# Substitutions in a nanobody against a phage glutaredoxin domain

The target is a glutaredoxin domain-containing protein from unclassified Caudoviricetes.

Target sequence: MKALIYSKQLCNYCVKAKALLEERGVSFELVDCTFSTELTKEMMNRSGQKTFPQIFLDGVHIGGCDDLVALDQSGGLIAG

Starting nanobody (both chains numbered sequentially): QVQLAETGGGLVQPGGARTLSCAASESISSVKPAGWYRQAPGKPRELVAEIKSNGNTYYGDSLKGRFTISRDNAANTVNLQMNNLAPEDTALYYCNALKRARGLLKLYWGQGTQVTVSS

Every structure and effect here is a model's prediction, untested by experiment.

## Design 1

Binder Y58, in CDR2, packs against target R46. What does Y to F at position 58 do?

Prediction: The ranking barely moves, and the starting design remains the incumbent. F58 still packs against R46, suggesting that the hydroxyl is dispensable.

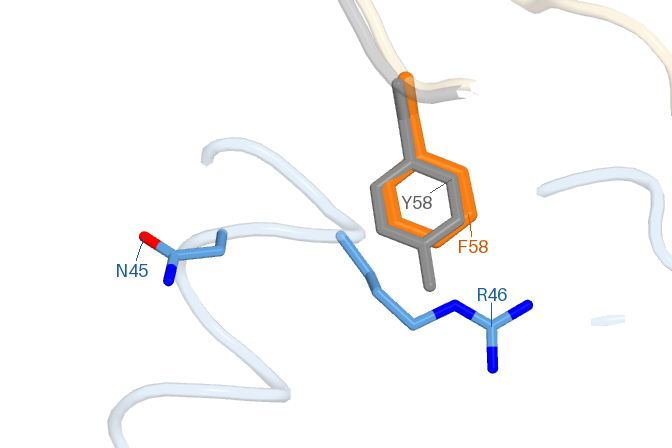
Y to F at position 58 beside target N45 and R46, with the old side chain gray, the new orange and the target blue. Each close-up shows one of several predicted models, with close polar atoms joined by dashes; some don't hold up in repeat predictions, and the text doesn't count them.

## Design 2

In CDR3, binder L98 rests on target I62. How does L to R at position 98 fare?

Prediction: It ranks lower. R98 keeps that contact and hydrogen-bonds to the target backbone at H61 and I62, but burying a charge beside a hydrophobic residue probably costs more than it gains.

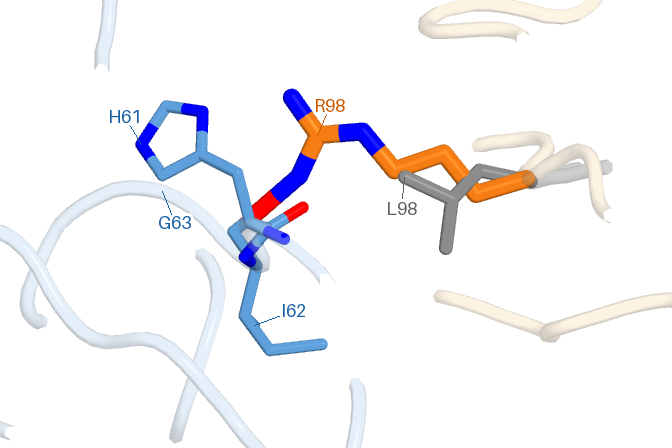
L to R at position 98, near target H61, I62 and G63.

## Design 3

Binder S29, in CDR1, has no steady target contact. Does S to A at position 29 matter?

Prediction: Predicted affinity is essentially unchanged, and the incumbent stays. A29 likewise makes no lasting contact.

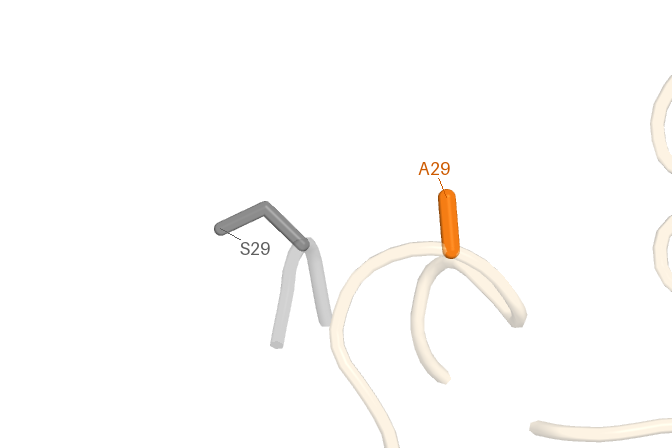
S to A at position 29, overlaid, with no target residue close enough to draw.

## Design 4

Binder L105, in CDR3, nestles against target D67, A70 and L71, while its backbone hydrogen-bonds to A70 and S74. What follows from L to W at position 105?

Prediction: The modelled interface deteriorates sharply. No reliable pose emerges, perhaps because tryptophan is too bulky for this spot on the helix.

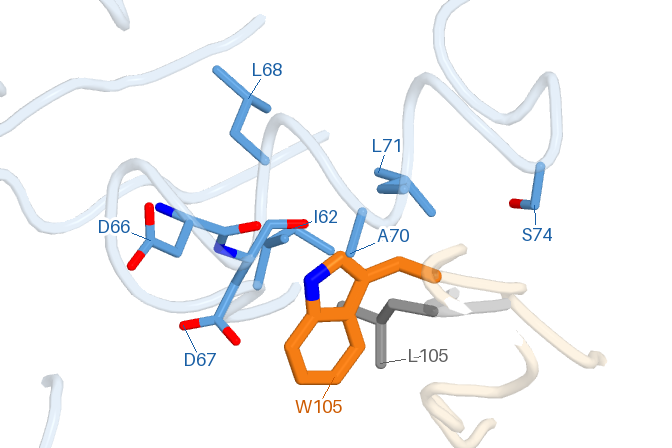
L to W at position 105, overlaid on the earlier pose near target D67, A70 and L71.

## Design 5

Binder Y58 contacts target R46, and CDR3's R100 forms a salt bridge with target D67. What about Y to T at position 58 with R to S at position 100?

Prediction: The design ranks far lower and cannot be placed with confidence. Both shorter side chains may fall short of their partners, though their effects cannot be separated.

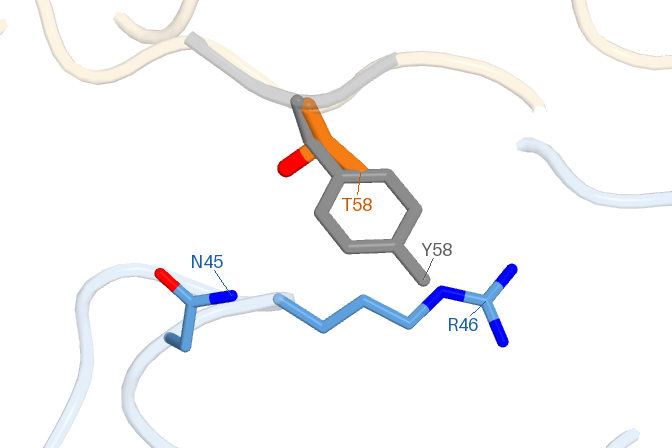
Y to T at position 58, overlaid on the earlier pose beside target N45 and R46.

## Design 6

Binder K52, in CDR2, hydrogen-bonds to target R46's backbone and touches S47; CDR3's N96 grazes target V60. How do K to R at position 52 and N to E at position 96 combine?

Prediction: Predicted affinity decreases steeply, leaving no dependable pose. Arginine's larger tip or a charge near V60 could be responsible.

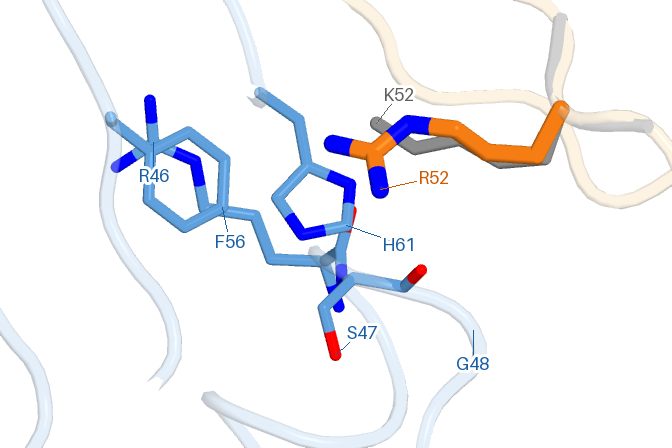
K to R at position 52, overlaid on the earlier pose near target R46, S47 and H61.

## Design 7

Binder K52 meets target R46 and S47, and L105 lies against the target helix around A70. What happens with K to H at position 52 and L to N at position 105?

Prediction: This pair ranks much lower, with its placement uncertain. Polar asparagine plausibly suits leucine's greasy site poorly, but histidine may contribute.

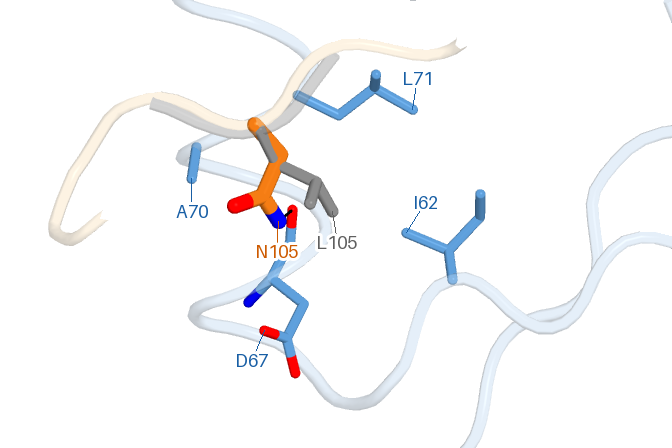
L to N at position 105, near target I62, D67, A70 and L71.

## Design 8

Binder R100 pairs with target D67, while R102, also in CDR3, has no stable partner. What comes of R to Y at position 100 and R to G at position 102?

Prediction: The modelled interface improves, making this the incumbent. Y100 hydrogen-bonds to D67 and packs against target A70, while G102 makes no steady contact. Tyrosine's mix of polar and nonpolar contact may help, as might glycine's flexibility.

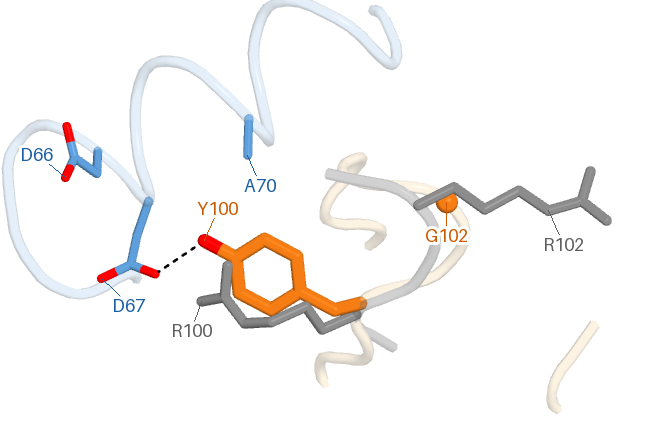
R to Y at position 100 and R to G at position 102, with target D66, D67 and A70.

## Design 9

Neither binder A34 in CDR1 nor N56 in CDR2 steadily touches the target. What do A to S at position 34 and N to F at position 56 bring?

Prediction: The design ranks higher and becomes the incumbent. F56 covers target S47 and G48, while S34 gains no partner. Binder E50 now hydrogen-bonds to target H61's backbone, and K52 trades its bond to R46 for one to H61. The added packing is a plausible cause, though neither substitution is tried alone.

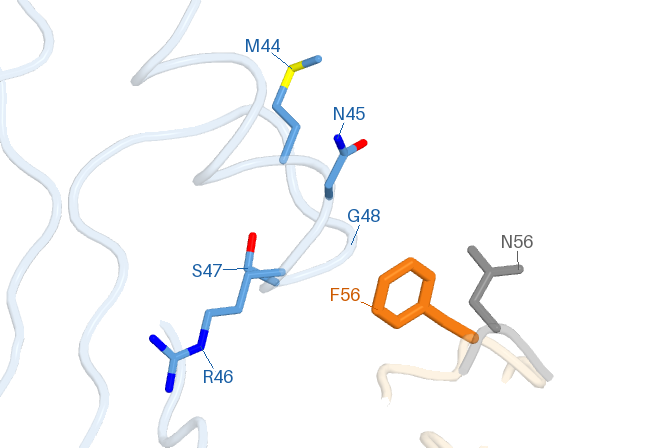
N to F at position 56, beside target R46, S47 and G48.

## Design 10

In the incumbent, CDR1's K32 forms a salt bridge with target D67, and CDR3's L104 touches target Q73. What is the effect of K to E at position 32 with L to I at position 104?

Prediction: Predicted affinity holds about level, so the incumbent stays. E32 loses the bridge, and I104 contacts Q73 and S74. Either both substitutions matter little or they offset each other.

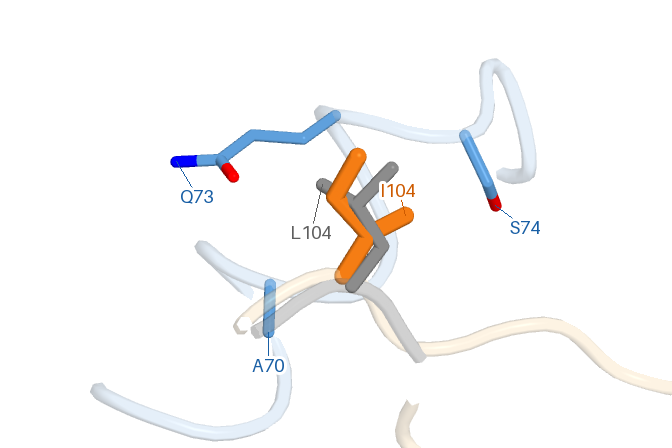
L to I at position 104, near target A70, Q73 and S74.

## Design 11

Binder K52 hydrogen-bonds to target H61; Y100 engages target D67 and A70. How do K to H at position 52 and Y to P at position 100 compare?

Prediction: The modelled interface deteriorates. H52 merely packs against H61, P100 loses hold of the target, and binder E50's backbone-directed bond disappears. Any of these losses could contribute.

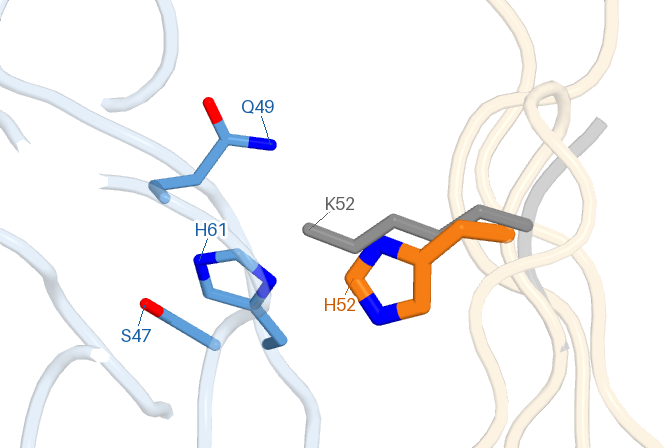
K to H at position 52, near target S47, Q49 and H61.

## Design 12

Binder Y58 now lies against target N45 and R46. Where does Y to D at position 58 rank?

Prediction: It ranks lower. D58 touches only R46, suggesting that a broad ring serves better here than a complementary charge.

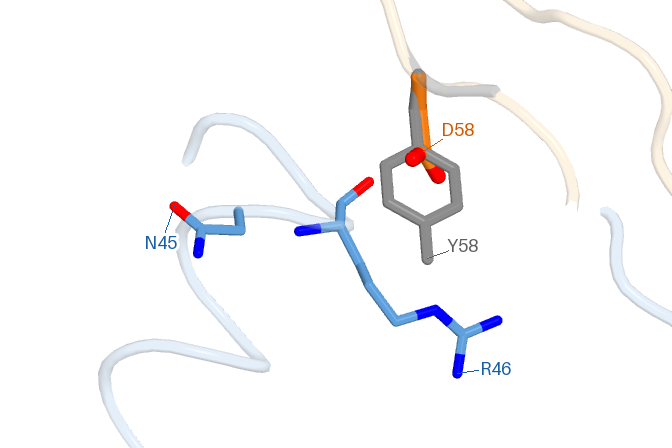
Y to D at position 58, beside target N45 and R46.

## Design 13

Binder L105 holds the target helix through side chain and backbone, and L107, further along CDR3, rests on target V60. What results from L to P at position 105 and L to Y at position 107?

Prediction: Predicted affinity decreases greatly, and no convincing pose remains. Proline lacks a backbone NH and may disrupt the bonding at 105; tyrosine could also crowd the interface.

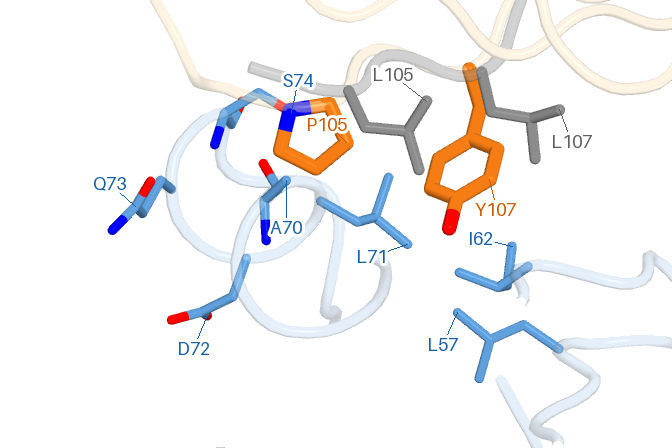
L to P at position 105 and L to Y at position 107, overlaid on the earlier pose near target I62, A70, L71 and S74.

## Design 14

Binder Y58 contacts target N45 and R46, while N96 only brushes target V60. What if Y to D at position 58 accompanies N to Y at position 96?

Prediction: The combination ranks lower. Binder D58 forms a salt bridge with R46 and Y96 packs against V60, but framework W109 loses V60. The gains apparently fail to repay the lost packing.

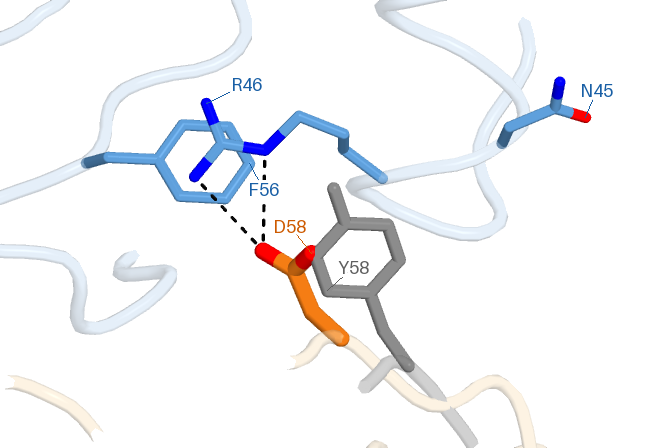
Y to D at position 58, near target N45, R46 and F56.

## Design 15

Binder K52 bonds to target H61, and L107 contacts target V60. How does the interface respond to K to R at position 52 and L to F at position 107?

Prediction: The design ranks far lower. Yet R52 keeps the H61 bond and adds bonds to the target backbone at R46 and S47, while F107 reaches target L57, V60, I62 and L71. These contacts do not explain the drop.

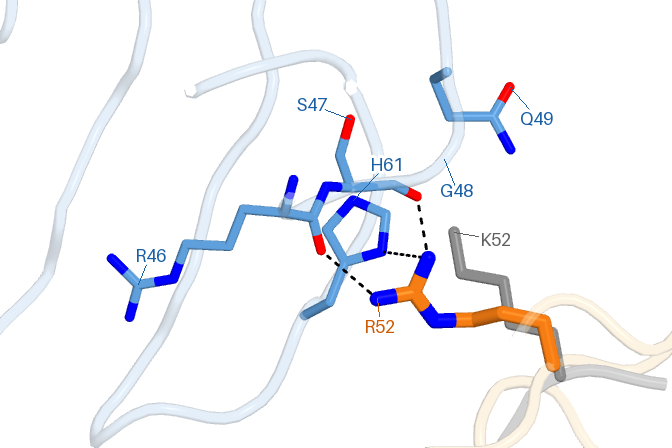
K to R at position 52, near target R46, S47 and H61.

## Design 16

Binder K52 donates a hydrogen bond to target H61. What does K to D at position 52 do alone?

Prediction: The modelled interface deteriorates severely, with no trustworthy pose. Aspartate is shorter and oppositely charged, so it probably cannot reproduce lysine's bonding.

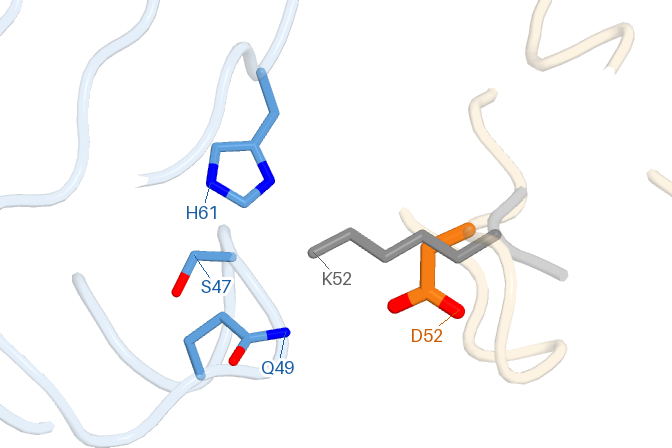
K to D at position 52, overlaid on the earlier pose near target S47, Q49 and H61.

## Design 17

Binder P33, in CDR1, scarcely reaches target H61. What changes with P to N at position 33?

Prediction: Predicted affinity increases, and this design becomes the incumbent. N33 hydrogen-bonds to H61's backbone, and binder L104 also contacts target S74. The likely benefit is a donor, which proline lacks, facing the target's strand.

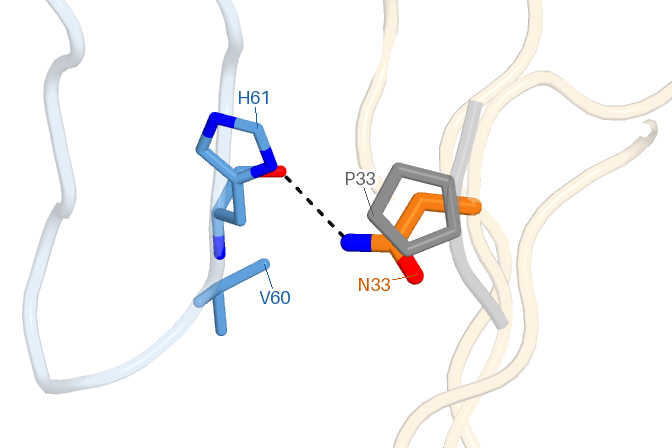
P to N at position 33, beside target V60 and H61.

## What the predictions favor

Design 17 is best overall, ranking far above the start and carrying N33, S34, F56, Y100 and G102.

Final sequence: QVQLAETGGGLVQPGGARTLSCAASESISSVKNSGWYRQAPGKPRELVAEIKSNGFTYYGDSLKGRFTISRDNAANTVNLQMNNLAPEDTALYYCNALKYAGGLLKLYWGQGTQVTVSS

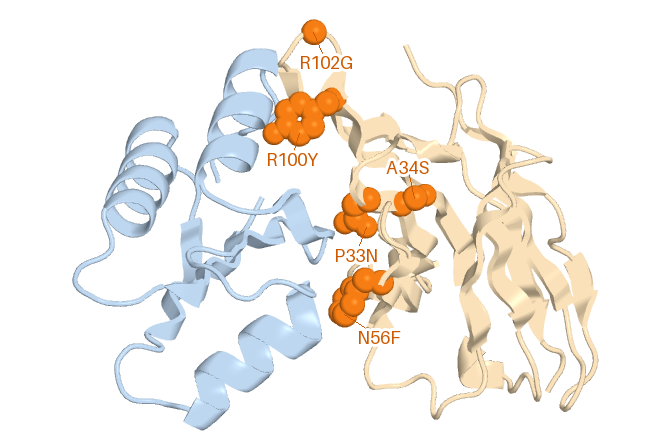
The final complex, with the target pale blue, the binder pale orange and substituted side chains as orange spheres.

Along the target's strand, the predictions favor hydrophobic cover for V60 and I62, supplied by binder Y37, L98, L107 and W109, and hydrogen bonds to H61 from binder N33, E50 and K52. Target N45 through G48 suit aromatic rings at binder positions 56 and 58. The helix spanning target D67 to S74 suits leucine at binder position 105, with its backbone bonds intact, and tyrosine at 100.

They disfavor arginine at binder position 98, aspartate at 52 or 58, and tryptophan at 105. Every design replacing K52, L105 or L107 ranks lower, although most carry another substitution too. Extra contacts alone do not ensure higher predicted affinity.